Our target is bacterial rubredoxin, with this sequence: MDRYQCRCQYVYDPVKGDATQGIAPMTPFADLPDSWVCPLCGLSKNFFVKEVGKPTSEQGHPTIKVTVKCFTTLRKAETCDMGEGTEHQLFEGATIHDLVEKLDIPMEAVMIVFVNNTEVDFQTVLKNGDRVALSPKTGGM

We start from this 63-residue minibinder: NLFDGLSEEERILFGDMMYFMYDETNRPWKNGEFKSEKEYKKYFKEREKLYIKEFMRILRARQ

Computed backbone of the complex, before any changes:
């Protein structure tokens, strides 16, 4: 979990939380309500910046990028085509199930999933650079 | 003959699966993972059979 620093130099530490506003220990900055303000100066979350250091992919919640293709009735023009594919960003550890939900495709509409030319199941964990294809059940789906 | 009796939707699905198979199977050749074109062609035939089998599985599941 990342620390965030206010313009006034106050540092929000997610390990400690903020008891003055009822924020429990182990609360990520992103989970703070929009009504939360700096306990020292009263500025909103918009005036906080992630404390200096590492690239976001190495700290906090690293992400992966995958390329997705959808067959026939699963095609969606801007989110899942069949030509060059569409790139999507997911949190590290995301599964095929998470991807299909992100694409707003019903699980029951998908019959076969391919990752890198190999059939897999919905619980398969994706890796950065994976190539995913989704094949539907036929008959009007 | 494979196309005999397929609906338009089924023909499109077959085309999509074969296009995808071509892209994915050609990748190891482009990456230099085969010592010869003969080895690649053998690999290609094996992958093609797999994709046709998967397509037939989809057809049977539509009942």
């Amino acid at each position: 979990m990342d620390r965030y620093q206010c313009r006034c130099q106050y540092v929000y530490d997610p390990v400690k939380g903020d008891a003055t506003q009822g924020i429990a220990p182990m609360t990520p900055f992103a989970d703070l309500p929009d009504s939360w303000v700096c306990p020292l100066c009263g500025l909103s979350k918009n005036f906080f910046v992630k404390e200096v250091g590492k690239p976001t992919s190495e700290q906090g919640h690293p992400t992966i990028k995958v390329t997705v293709k959808c067959f026939t009735t699963l095609r969606k023009a801007e989110t899942c085509d069949m030509g060059e594919g569409t790139e999507h960003q997911l949190f590290e550890g995301a599964t095929i199930h998470d991807l299909v939900e992100k694409l707003d495709i019903p699980m029951e509409a998908v019959m076969i999933v391919f990752v890198n030319n190999t059939e897999v199941d919905f619980q398969t964990v994706l890796k950065n650079g994976d190539r995913v294809a989704l094949s539907p059940k036929t008959g009007g789906m | 003959n494979l196309f005999d009796g397929l609906s338009e939707e089924e023909r499109i699905l077959f085309g999509d699966m074969m296009y995808f198979m071509y892209d994915e199977t050609n990748r190891p050749w482009k990456n230099g993972e085969f010592k010869s074109e003969k080895e690649y062609k053998k690999y290609f035939k094996e992958r093609e059979k797999l994709y046709i089998k998967e397509f037939m599985r989809i057809l049977r599941a539509r009942q």

Every structure and binding outcome here comes from computation, and none has been measured.

Let's begin with R27V, in the binder's first helix. The starting design has no reliable placement on the target, so I can't tell you what R27 touches. The predicted affinity declines from the running best, here the start. The variant can't be placed either, which leaves no contacts to explain why.

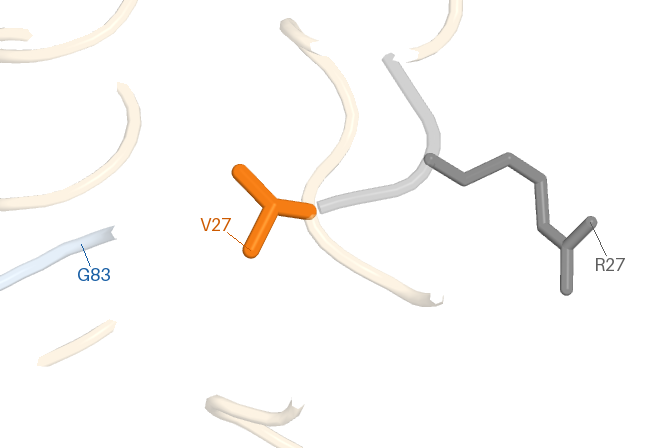
R27V is overlaid near target G83, with the old side chain gray, the new one orange and the target blue. Here and below, any dashes link polar atoms that lie close in one sampled model; the discussion ignores those that don't recur across predictions.

Next we pair Y19F in the first helix with M56E in the second, again without known contacts. If I had to sum up the prediction in a word, it'd be worse. The binding geometry remains uncertain and the two effects can't be separated, so we keep the start.

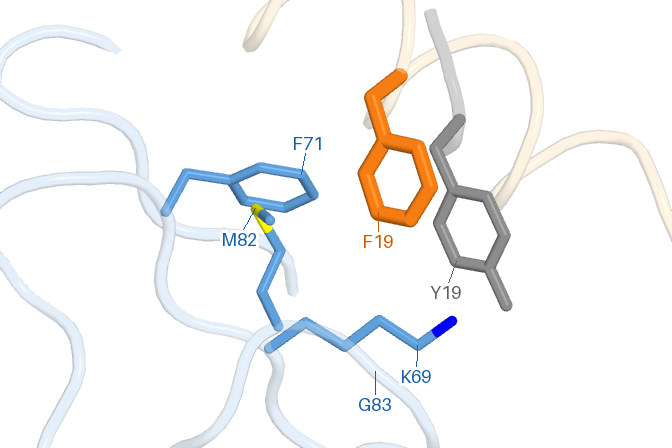
Y19F is shown with target K69, F71, M82 and G83.

Now take M17F and I58L, one hydrophobic swap in each helix, at positions with no assigned partners. With these, the binder likely ranks below the running best. There is still no dependable complex to offer a reason.

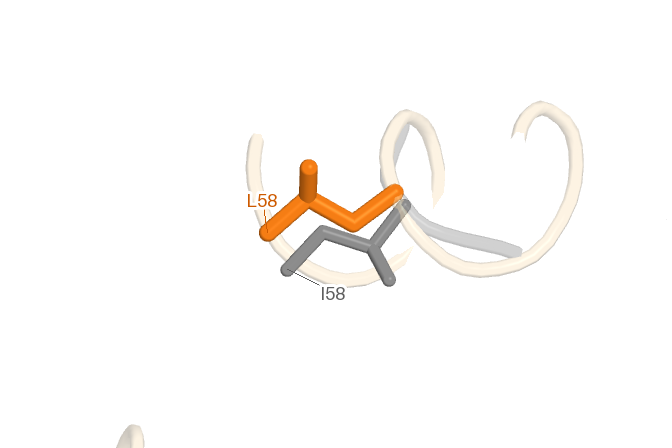
I58L is overlaid, with no target residue close enough to draw.

The next design combines I12E and F20W in the first helix, where the old contacts are likewise unknown. Predicted affinity improves, and this becomes the running best. Now we have an interface: E12 rests against target T72, and W20 against target F71, F114, N117 and A133. The larger ring plausibly anchors the binder on this mostly hydrophobic patch, though neither change is tested alone.

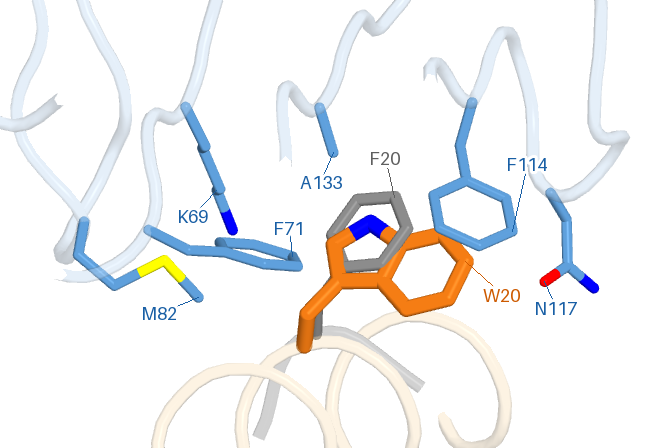
F20W appears among target K69, F71, M82, F114, N117 and A133.

On that background we try M56E by itself. M56 has no lasting contact with the target. In two words, the prediction is far better, and we keep the change. E56 has no steady partner either, but W20 picks up target K69, R131 and V132 while leaving N117. Binder D16 and R62 also stop packing against target T72 and M111, respectively. I infer an indirect effect on how the binder sits. Remember that M56E was in a losing pair earlier, so context seems to matter.

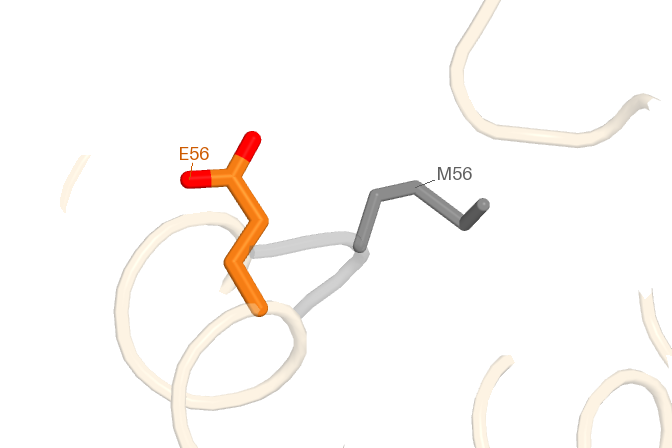
M56E is shown with no target residue nearby.

What about T25A? In the first helix, T25 forms a hydrogen bond with target N117. With alanine, the binder likely ranks far below the running best. Alanine has no hydroxyl, so that bond goes. So do binder Y43's bond to N117, E24's contact with target N116 and R57's with target I112. The threonine may support a wider polar network.

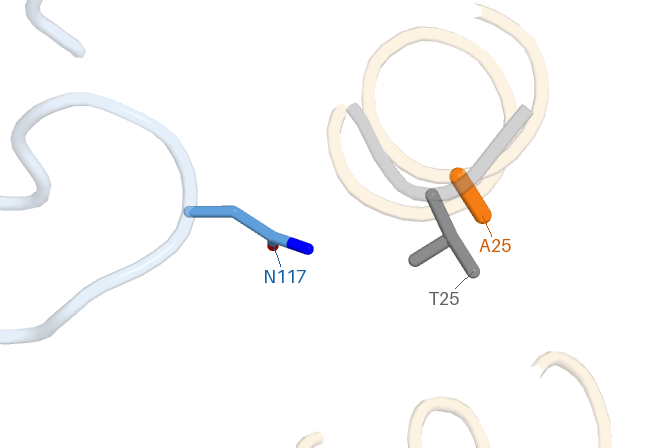
T25A is shown beside target N117.

Next come D16W and I58V. In the first helix, D16 lies against target F71 and M82, hydrogen bonds to the T72 backbone and forms a salt bridge with R75. In the second, I58 meets target M111, I112 and T138. Predicted affinity falls steeply from the running best, and the binder no longer has a clear placement. Replacing a small, well-paired acid with a bulky ring is a plausible cause, but the shorter valine could contribute.

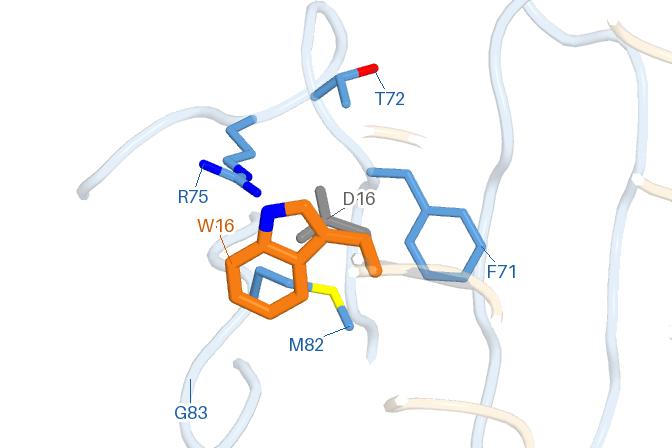
D16W is overlaid near target F71, T72, R75 and M82.

Now we combine Y19F with E54Y. Y19 touches target M82, while E54, in the second helix, sits near target E119. My one-word summary of the prediction is better, and both changes carry forward. F19 still touches M82, and Y54 lies against target I112, F114 and E119, although binder R57 loses I112. Trading charge repulsion for aromatic packing probably helps, but the pair shares the credit.

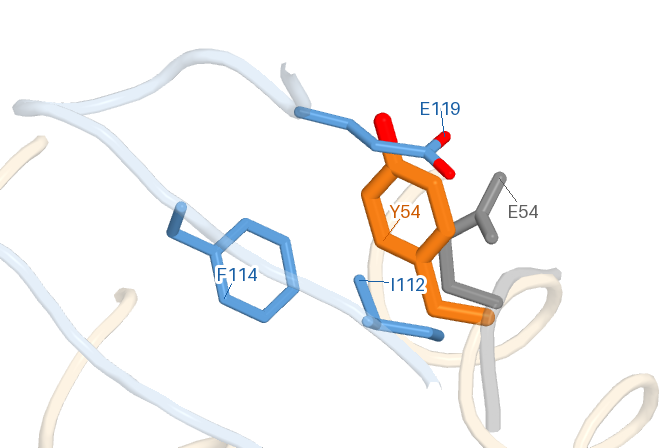
E54Y is drawn with target I112, F114 and E119.

Consider R47Q in the second helix. R47 makes hydrogen bonds to target N117, including its backbone. With glutamine, the binder likely ranks alongside the running best, so we retain arginine. Q47 still bonds to N117, though the backbone bond goes, as does binder T25's bond. Perhaps glutamine preserves enough of the network. This also suggests that T25A costs more than that hydrogen bond alone.

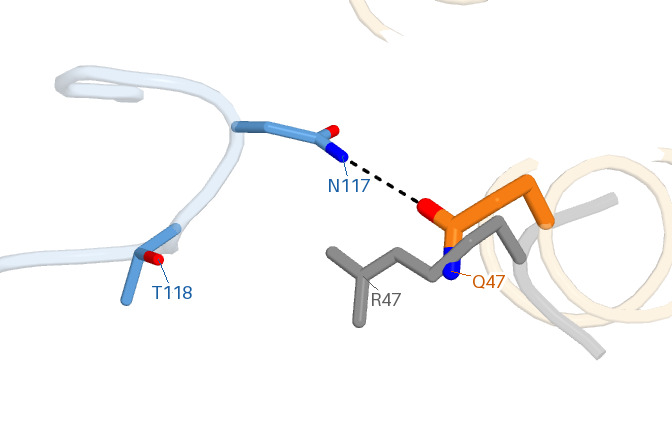
R47Q appears beside target N117 and T118.

Here we make D16E and F19W. D16 has its contacts with target F71, T72, R75 and M82, and F19 also leans on M82. The computed affinity drops far below the running best, with no trustworthy arrangement of the complex. Glutamate keeps the charge, so its extra length may spoil the fit, or tryptophan may crowd the same region.

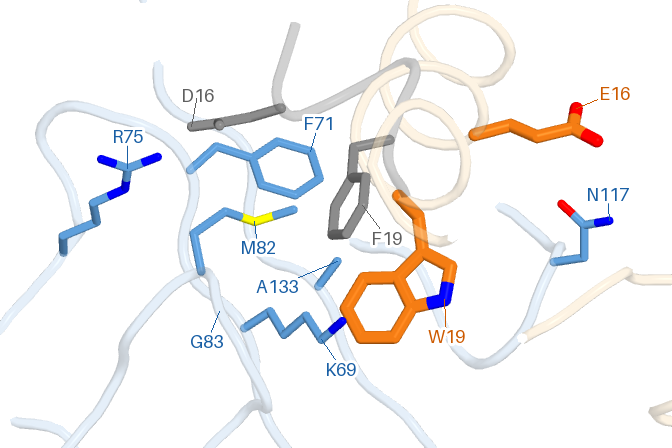
D16E and F19W are overlaid near target residues including F71, R75 and M82.

Another pairing is D16Q with E24D. D16 bridges to target R75, while E24, further along the first helix, touches target N116 and N117 and forms a salt bridge with R131. Put briefly, the prediction is far worse. The binder's position becomes uncertain again. One change removes a charge and the other shortens an acid's reach, so either salt bridge could suffer.

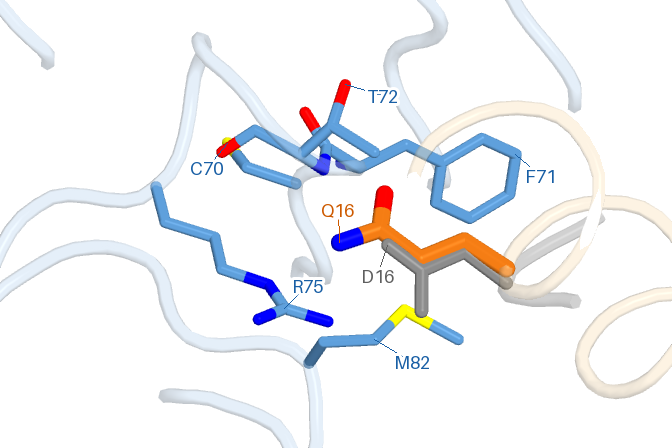
D16Q is overlaid near target C70, F71, T72, R75 and M82.

Let's turn to F44M. F44, in the second helix, makes no consistent contact with the target. With methionine, the binder likely ranks far below the running best. M44 makes none either, but W20 leaves target K69, R131 and V132 for M82 and N117, roughly reversing the shift we saw with M56E. My inference is that the phenylalanine braces the binder's own fold.

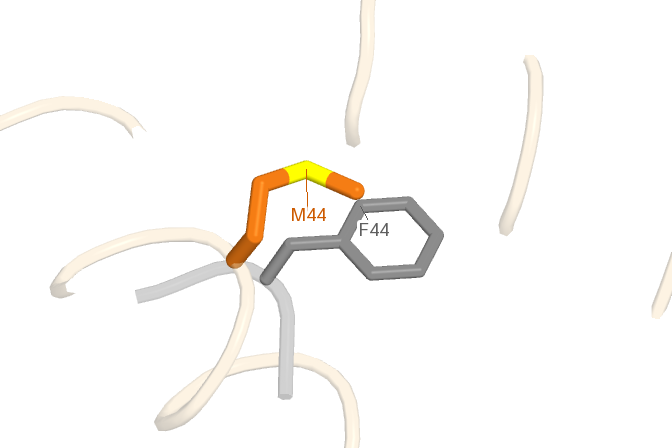
F44M is shown without any neighboring target residue.

Now we reverse two charges, with R27D and R62E. R27 lies against target R131, positive beside positive, and R62, at the end of the second helix, grazes target T138. Predicted affinity shows a large decline from the running best. No convincing placement remains, so the contacts don't explain it. You might expect an acid to suit R131, but this pair can't test that separately.

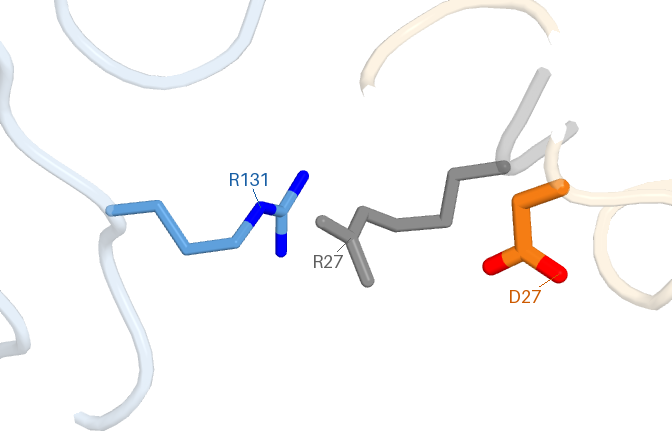
R27D is overlaid beside target R131.

Next is P28K, at a first-helix proline with no regular target partner. In a word, the prediction is better, and we have a new running best. K28 only brushes target N116 and N117, but binder Y51 gains a hydrogen bond to the N117 backbone. Removing proline may let the helix settle more comfortably against that loop.

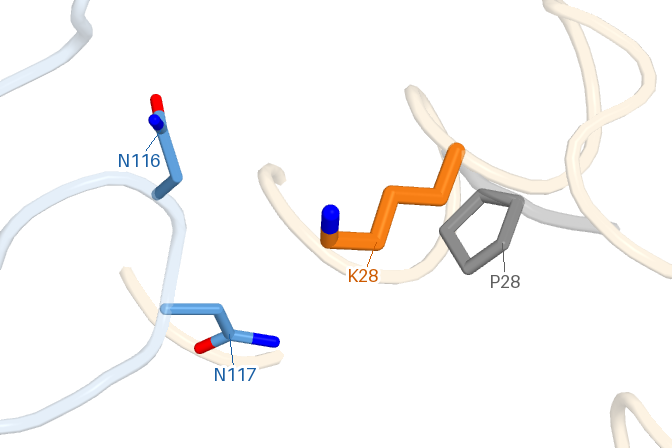
P28K appears near target N116 and N117.

Then we try E24V with R57G. E24 touches target N117 and pairs with R131, while R57, in the second helix, touches target M111 and pairs with E119. With these changes, the binder likely ranks below the running best. V24 contacts target N116 and N117, and G57 hardly reaches M111. Both salt bridges go, along with Y51's backbone bond, and a new bridge from binder D23 to R131 apparently can't compensate.

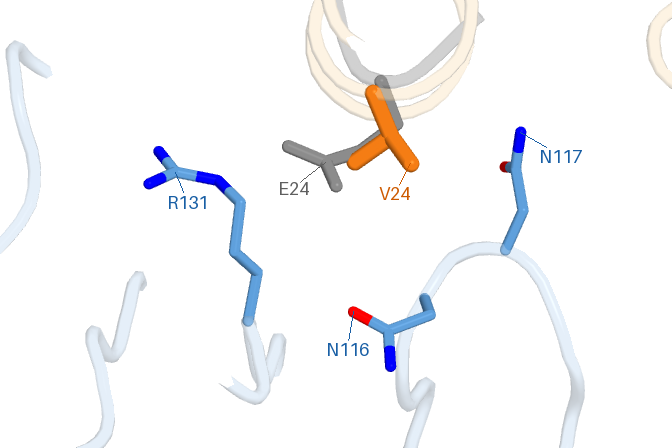
E24V is drawn with target N116, N117 and R131.

Now consider Y51V. From the second helix, Y51 rests on target F114 and hydrogen bonds to N117, backbone included. The expected affinity declines from the running best. Valine holds no steady contact, and W20 again trades target K69, R131 and V132 for N117. Binder D16 gains packing with target T72, and E24 a salt bridge with target K69, but losing the tyrosine's ring and hydroxyl probably outweighs these.

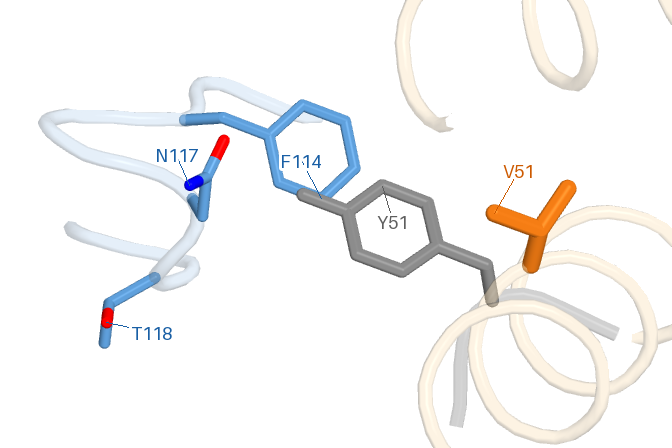
Y51V is shown with target F114, N117 and T118.

The best design overall carries I12E, Y19F, F20W, P28K, E54Y and M56E. It has a confidently modelled interface and is predicted to bind far better than the start. Here is its sequence: NLFDGLSEEERELFGDMMFWMYDETNRKWKNGEFKSEKEYKKYFKEREKLYIKYFERILRARQ

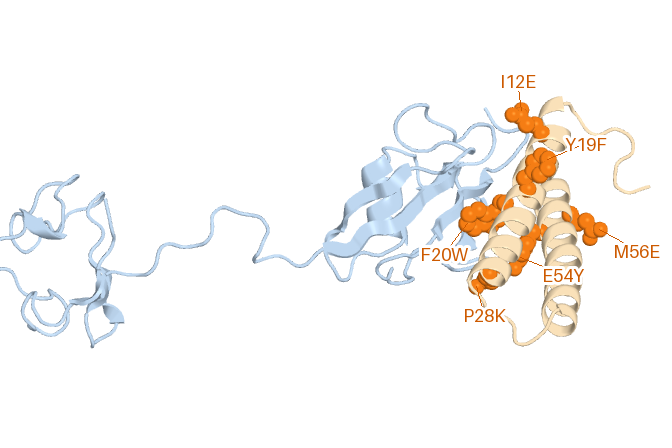
The whole complex shows the target in pale blue, the binder in pale orange and the changed side chains as orange spheres.

So what does this target want? The predictions favor a hydrophobic center, with binder W20 and M17 against target F71 and F114, tyrosines at binder positions 51 and 54 around F114, and binder I58 against target M111 and I112.

Around that center, they favor matched polar groups: binder E12 and D16 facing target R75, D23 facing target K69, E24 facing target R131, and R57 facing target E119. Target N117 takes hydrogen bonds from binder T25, Y43, R47 and Y51, with glutamine tolerated at 47. They also favor binder K28, F44 and E56, which seem to act mostly indirectly.

As for what to avoid, the predictions argue against trimming binder T25 or Y51 to small nonpolar residues, removing the E24 and R57 salt bridges together, or making R27 and R62 both acidic. An acid beside target E119 is probably unhelpful too. And I would leave binder D16 alone: every design that replaces it is predicted to bind far worse, although each also carries a second change.